# Fitting a minibinder to an LXG domain protein

A binder for this site must cover greasy side chains on the target's helices while accommodating the acidic and polar groups beside them, which are costly to bury without a partner. The target is an LXG domain-containing protein from Carnobacterium, and the binder has 89 residues.

Target sequence: MKNNINYYIQAVNTAITDTEDNGELLNEHFEVLRTALDNDKISEISIEQLTTIKEKFAAGTEKYRGINTTLNGLKPPIKVLGVHKQLLKAYQDFVEGCQAMTDSIDATKQSVDVEAFERSEKLQDESSDAMMKNIQRITKILF

Starting binder: NEFEELAEEIKEELEELEELIKKYKGRGLYIRFALLRLRFQFAILLYRFKNGDDDEEELIEALKEIKKRLEKAIAKLKKKIEEKEEEED

Computed backbone of the complex, before any changes:
Amino acid sequence: MKNNINYYIQAVNTAITDTEDNGELLNEHFEVLRTALDNDKISEISIEQLTTIKEKFAAGTEKYRGINTTLNGLKPPIKVLGVHKQLLKAYQDFVEGCQAMTDSIDATKQSVDVEAFERSEKLQDESSDAMMKNIQRITKILF
Amino acid sequence: NEFEELAEEIKEELEELEELIKKYKGRGLYIRFALLRLRFQFAILLYRFKNGDDDEEELIEALKEIKKRLEKAIAKLKKKIEEKEEEED
């Protein structure tokens, strides 16, 4: 077989591409919530729109969970085994943040648990930063 | 030599995007992922060019695609920064 590195790099590239594509689809909905939270106007978002946003977040979270599963199934080159494990931890934390954000929305009451939403934002920010750092470390080792 | 010129331009634009992300201070997660993807794909192309394994013309076209996506991300983030500054006024 050629080498494990080429298959690993391609799988990671696909995971990153799918992660960005999913995030781009969710961003419009996130901006609606973030803007409403900033202006204390969640109650002005219709029940129908909040239901749609929560459904999109839930579906998007499941897409991230699928990507996480794929990453967990990879067999990394020995040189990056430790960094790959750190990437997996960061990705899992990111998925947990996405789930928590979804759970913070109560569309039937036109409400968002602001403290839960903000904790989920912080978890997403920190975990995505850790993902970026670990991917950069992988490139330094392999390339 | 076209590959190397494009690569240098992309390096500069990646640095610009990273600085813009730091300045934005917002919750633009997809922009972070755009930086991540573009940086990773650029590193792959640099590696392939260094090893001489691929057709240089194909690598140049791939760099052009990266540069196009990178400039789109930069323009989009600059627009968001401008909008945020207007809201704060």

All structures and binding outcomes here are computed rather than measured. Each mutant makes substitutions in the incumbent, the best binder so far.

## 1. R27E and F40L

The binder's loop residue Arg27 lies against target Arg34, while Phe40, on helix 2, touches target Ile9, Val12, Asn13, Ile16, Ile135 and Thr139. Could R27E with F40L cost the binder some grip?

Prediction: Yes, the grip loosens. Leu40 loses target Ile16 and Thr139, and Glu27 sits near target Glu31. Both poorer filling and charge repulsion may contribute.

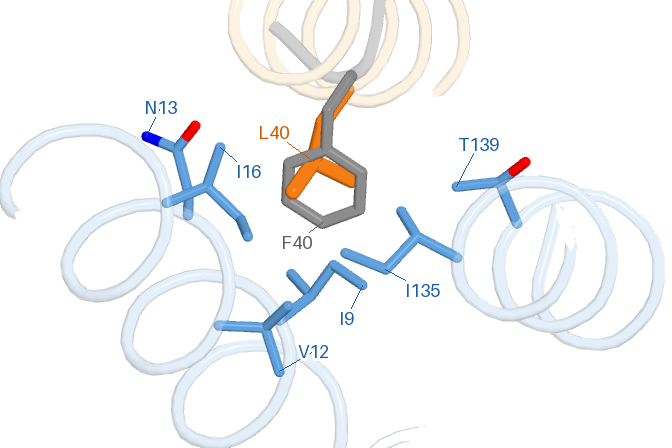
F40L near target Ile9, Ile16 and Ile135, with the old side chain gray, the new orange and target residues blue. Only one of the repeated predictions is pictured each time, with dashes for its possible hydrogen bonds; the discussion ignores those that don't recur across predictions.

## 2. R32I and Q41V

On helix 2, Arg32 forms a salt bridge with target Asp125 and hydrogen bonds to its backbone and Ser128; Gln41 hydrogen-bonds to target Asn13. In your opinion, do R32I and Q41V push affinity up or down?

Prediction: Down. Ile32 rests against target Ser128 and Met132, and Val41 only grazes target Asn13. Neither side chain can form the lost polar bonds, a likely cause.

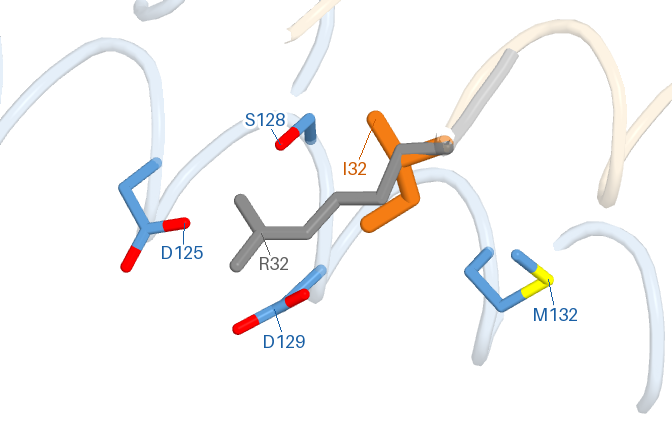
R32I beside target Asp125, Ser128 and Met132.

## 3. F33Y and A34V

Phe33, on helix 2, nestles among target Thr19, Glu20, Phe94, Ser128 and Met131; Ala34 skims target Glu20. I'm curious: do F33Y and A34V leave the target bound more firmly than the incumbent does?

Prediction: No, less firmly. Val34 meets target Glu20, but Tyr33 loses target Phe94 and the binder's Gln41 loses its hydrogen bond. The added hydroxyl may fit poorly, though neither substitution is tested alone.

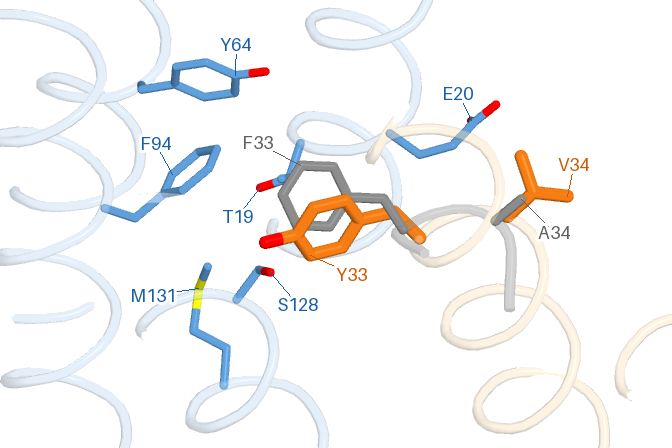
F33Y and A34V near target Glu20, Phe94 and Met131.

## 4. R32K and F40Y

Arg32 pairs with target Asp125, and Phe40 covers the hydrophobic patch around target Ile9 and Ile16. Could R32K with F40Y weaken the binder's hold?

Prediction: No, the hold tightens, and this mutant becomes the incumbent. Lys32 keeps arginine's bonds and adds a salt bridge to target Asp129. Tyr40 still covers the patch and hydrogen-bonds to the backbone of target Ile9. Either added bond could explain the gain.

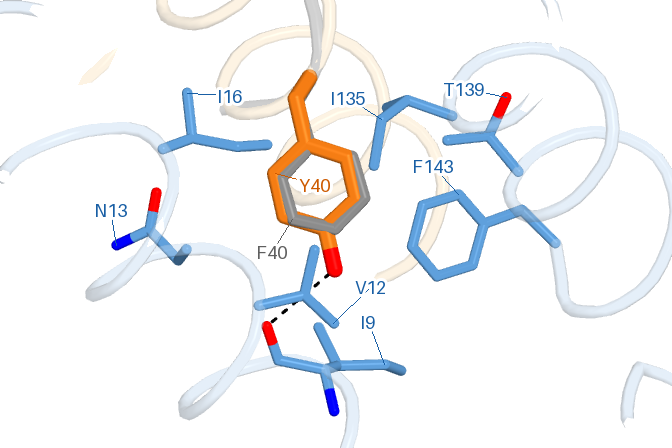
F40Y among target Ile9, Val12, Asn13 and Ile16.

## 5. F33N and L35I

Phe33 reaches from target Thr19 to Met131, and nearby Leu35 touches target Met132. Would you expect F33N with L35I to raise or lower affinity?

Prediction: Neither, it seems, so the incumbent stays. Asn33 retains only target Thr19, while Ile35 keeps target Met132. New contacts from the binder's Leu29 and Tyr30 to target Phe30 may offset the missing ring.

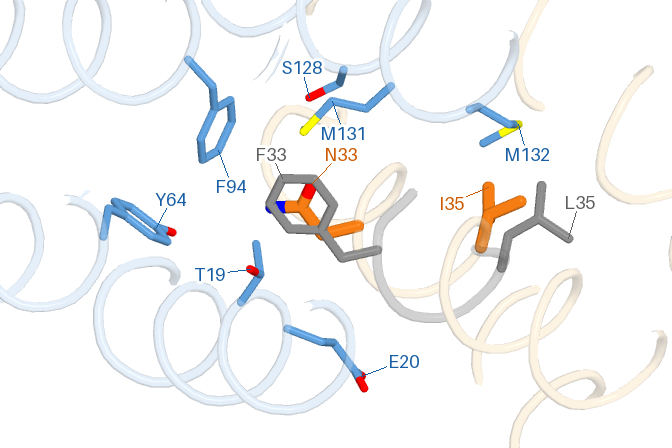
F33N and L35I near target Thr19, Phe94 and Met132.

## 6. R27E and A43Y

In the incumbent, Arg27 forms salt bridges with target Glu31 and Asp38; Ala43, on helix 2, meets target Thr139 and Phe143. Do R27E and A43Y hold the target more firmly?

Prediction: No, about as firmly. Glu27 finds no lasting partner, and Tyr43 touches the same residues as alanine. The loop's salt bridges may be worth little, or tyrosine may compensate.

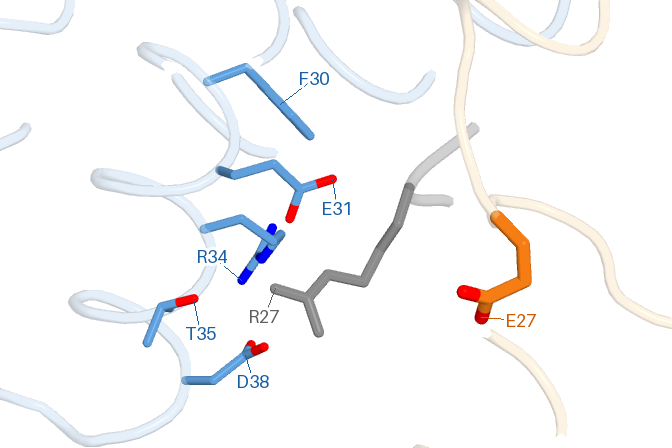
R27E near target Glu31, Arg34 and Asp38.

## 7. Y40S and A43Y

Tyr40 spans the hydrophobic patch and bonds to target Ile9, while Ala43 adjoins target Thr139 and Phe143. Could Y40S with A43Y cost some grip?

Prediction: Yes, the grip loosens greatly. Ser40 scarcely reaches target Asn13 and Ile16, and the binder's Lys32 and Gln41 lose hydrogen bonds. Tyr43 keeps alanine's partners and is tolerated in mutant 6, which suggests, without proving, that the lost ring is responsible.

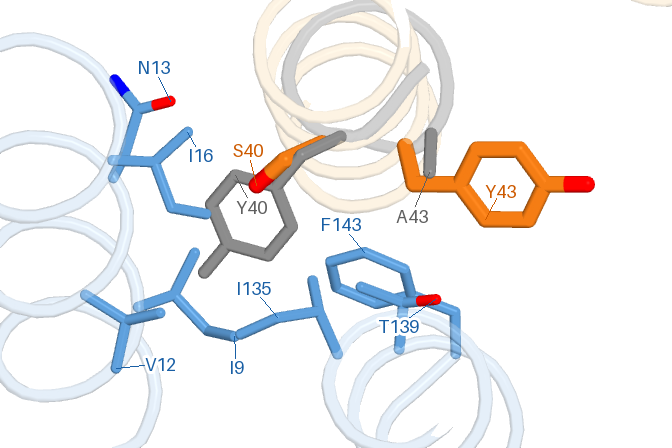
Y40S and A43Y facing target Ile9, Ile16 and Phe143.

## 8. Y24N and A43H

Tyr24, on helix 1, brushes target Glu31, and Ala43 contacts target Thr139 and Phe143. Which way do you think Y24N and A43H move affinity?

Prediction: Neither way, apparently. Asn24 has no stable contact, and His43 keeps alanine's neighbors. Position 43 probably has room to spare.

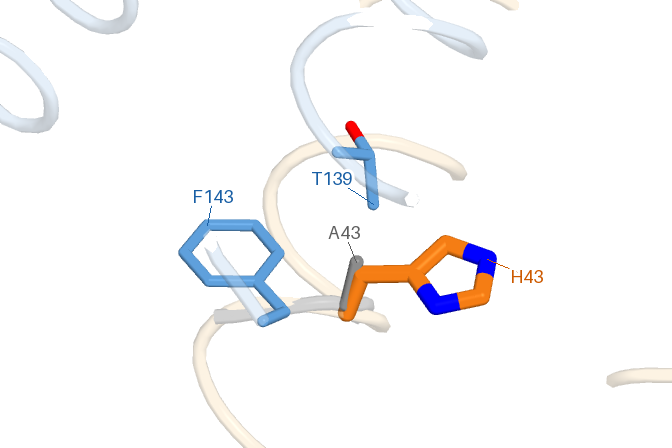
A43H beside target Thr139 and Phe143.

## 9. Y24H and R37F

Tyr24 just reaches target Glu31. Arg37, on helix 2, lies along target Ile16 and Thr17 and pairs with target Glu20 and Asp21. Do Y24H and R37F give firmer binding than the incumbent?

Prediction: No, weaker binding. His24 makes no lasting contact. Phe37 lies against target Ile16, Thr17 and Glu20 without salt bridges, so its ring may cover an acid while offering no countercharge.

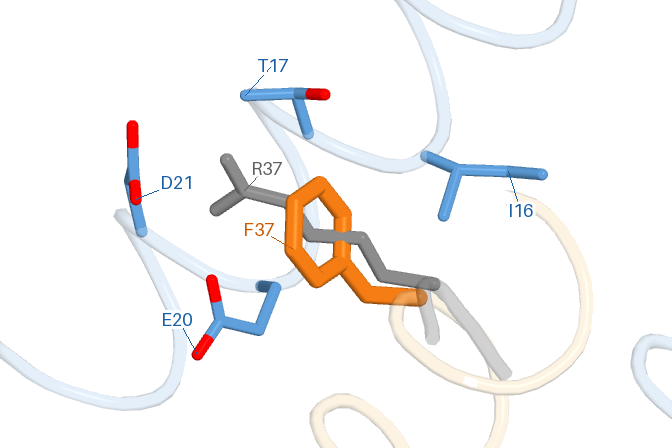
R37F near target Ile16, Glu20 and Asp21.

## 10. A34V and Y47R

Ala34 hardly meets target Glu20, and Tyr47, late in helix 2, leans on target Phe143. Could A34V with Y47R loosen the grip?

Prediction: No, it tightens, and both substitutions are carried forward. Val34 settles against target Glu20. Arg47 keeps target Phe143, adds target Ile9 and hydrogen-bonds to target Asn6. Its long stem and polar tip plausibly suit this mixed surface, though valine may share the credit.

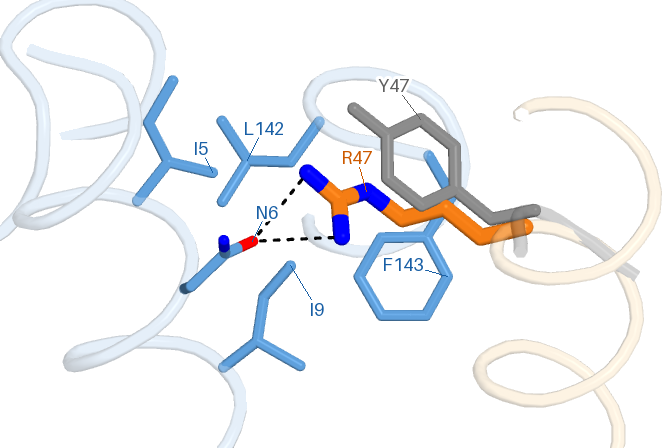
Y47R beside target Asn6, Ile9 and Phe143.

## 11. G26N and Y40W

Loop residue Gly26 grazes target Asp125, while Tyr40 covers the patch from target Ile9 to Thr139. What is your view: do G26N and Y40W send affinity up or down?

Prediction: Down. Trp40 keeps the backbone hydrogen bond and trades target Thr139 for Ile138; Asn26 skims target Phe30 and Glu121. The binder's Lys80 loses its salt bridge to target Glu31. The bulkier ring or the altered loop may shift the binder's seating.

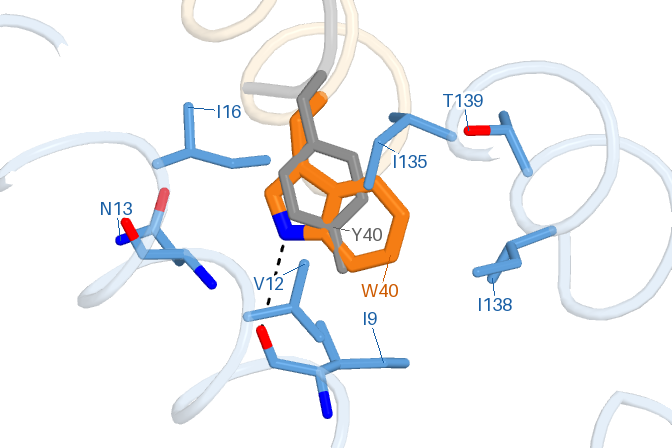
Y40W among target Ile9, Ile135, Ile138 and Thr139.

## 12. R37V and A43W

Arg37 pairs with target Glu20 and Asp21, and Ala43 touches target Thr139 and Phe143. Is the target held more firmly after R37V and A43W?

Prediction: No, about as firmly. Val37 contacts target Ile16 and Glu20 without salt bridges, and Trp43 meets target Phe143. Valine may leave the acids better hydrated than phenylalanine does, or tryptophan may offset a loss.

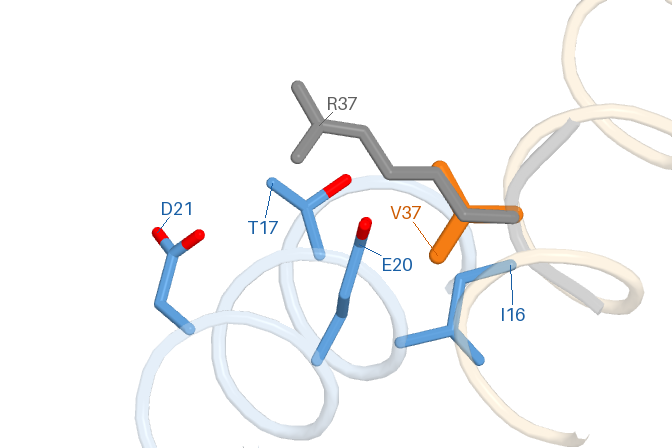
R37V near target Ile16, Glu20 and Asp21.

## 13. F33L and R47F

Phe33 sits by target Phe94, Ser128 and Met131, and Arg47 engages target Asn6, Ile9 and Phe143. Could F33L with R47F sacrifice some grip?

Prediction: No, the grip stays much as before. Leu33 keeps target Thr19, Glu20 and Phe94, while Phe47 keeps only target Phe143. Fresh contacts from the binder's Leu29 and Leu36 may compensate.

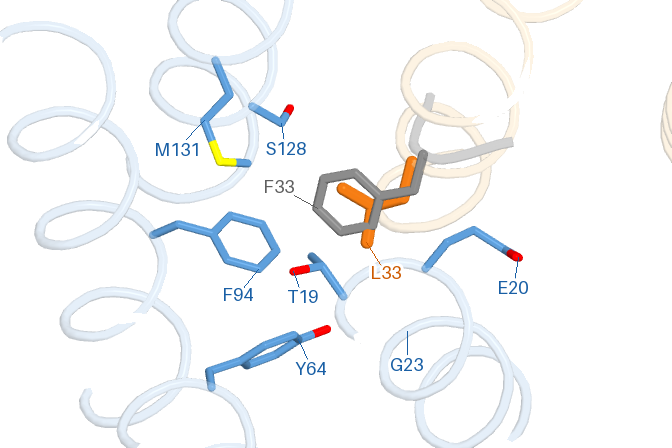
F33L among target Thr19, Glu20 and Phe94.

## 14. E5K and K23R

Glu5 and Lys23, on the binder's helix 1, have no regular partner on the target. Do you expect E5K and K23R to lift or lower affinity?

Prediction: Neither, it seems. The new residues also stay off the target, which probably explains the result.

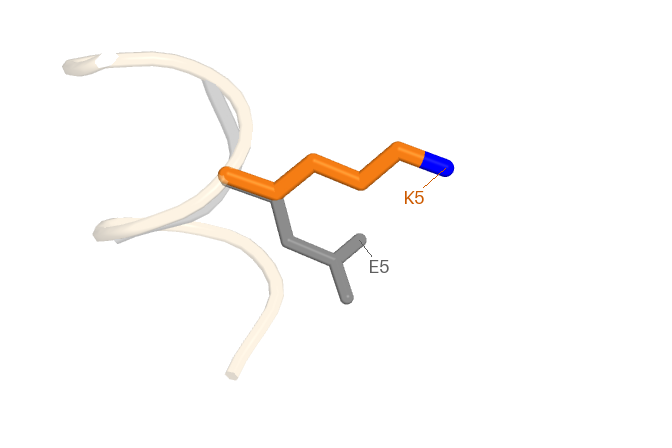
E5K, with no target residue near enough to draw.

## 15. G26P and L29V

Gly26 lightly touches target Asp125, and Leu29, early in helix 2, meets target Phe94 and Gln124. I'd value your insight: do G26P and L29V secure the target more firmly than the incumbent does?

Prediction: Yes, more firmly, making this the new incumbent. Pro26 has no lasting contact, while Val29 adds target Ser128. The binder's Arg27 gains target Phe30, and its Gln41 hydrogen-bonds to target Thr17. Proline may stiffen the loop, or valine may allow closer seating.

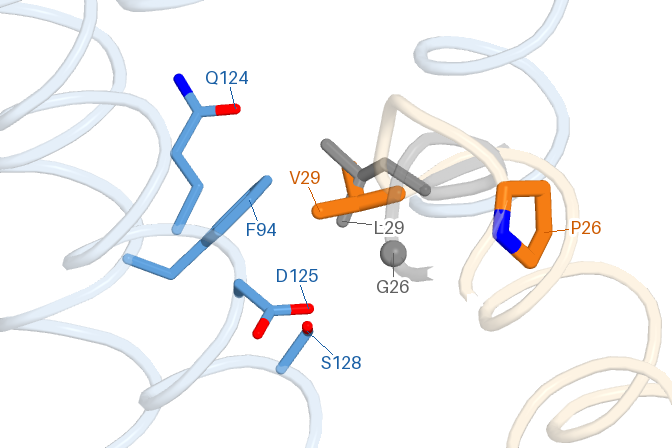
L29V and G26P near target Phe94, Gln124 and Ser128.

## 16. D53E and E87A

The binder's Asp53, in a loop, and Glu87, on helix 3, lack persistent target contacts. Could D53E with E87A weaken the hold?

Prediction: No, it stays about the same, and the incumbent remains. The likely reason is that neither replacement engages the target.

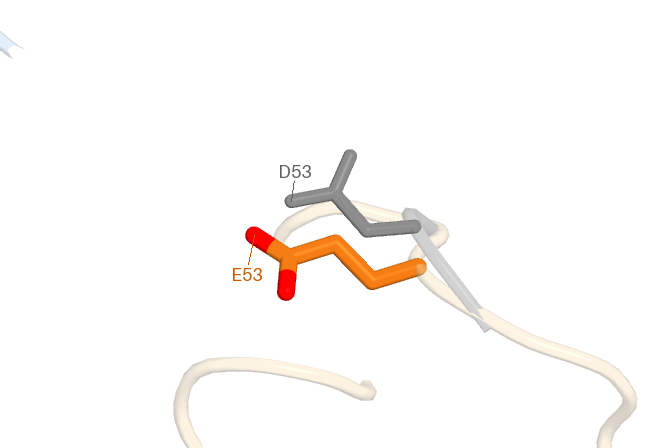
D53E, with no target residue close enough to show.

## What this target wants from a binder

The best design is mutant 15, carrying G26P, L29V, R32K, A34V, F40Y and Y47R. It is predicted to bind far better than the start, with a confidently modelled interface.

Final binder: NEFEELAEEIKEELEELEELIKKYKPRGVYIKFVLLRLRYQFAILLRRFKNGDDDEEELIEALKEIKKRLEKAIAKLKKKIEEKEEEED

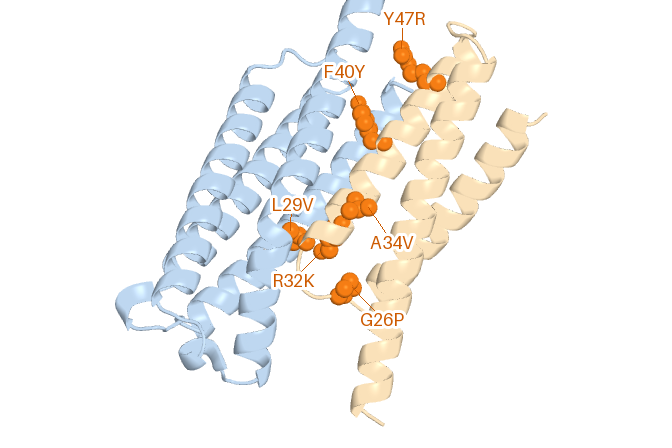
The final complex, with the target pale blue, the binder pale orange and the substituted side chains as orange spheres.

The predictions favor an interface carried by the binder's helix 2. At position 40 they favor tyrosine, which covers the hydrophobic patch and bonds to the backbone of target Ile9, flanked by the binder's nonpolar Leu36 and Ile44. They also favor Lys32 facing target Asp125 and Asp129, polar Gln41 by target Asn13, and Arg47 reaching target Asn6, along with the binder's compact Pro26, Val29 and Val34. Substitutions come in pairs, so individual contributions remain inferences.

Binder position 43 accepts large rings, and positions 33, 37 and 47 tolerate some replacements, although Phe33 and Arg37 are retained. The predictions discourage combinations that put leucine, tryptophan or especially serine at 40, strip the polar groups from 32 and 41, or place tyrosine at 33 or phenylalanine at 37.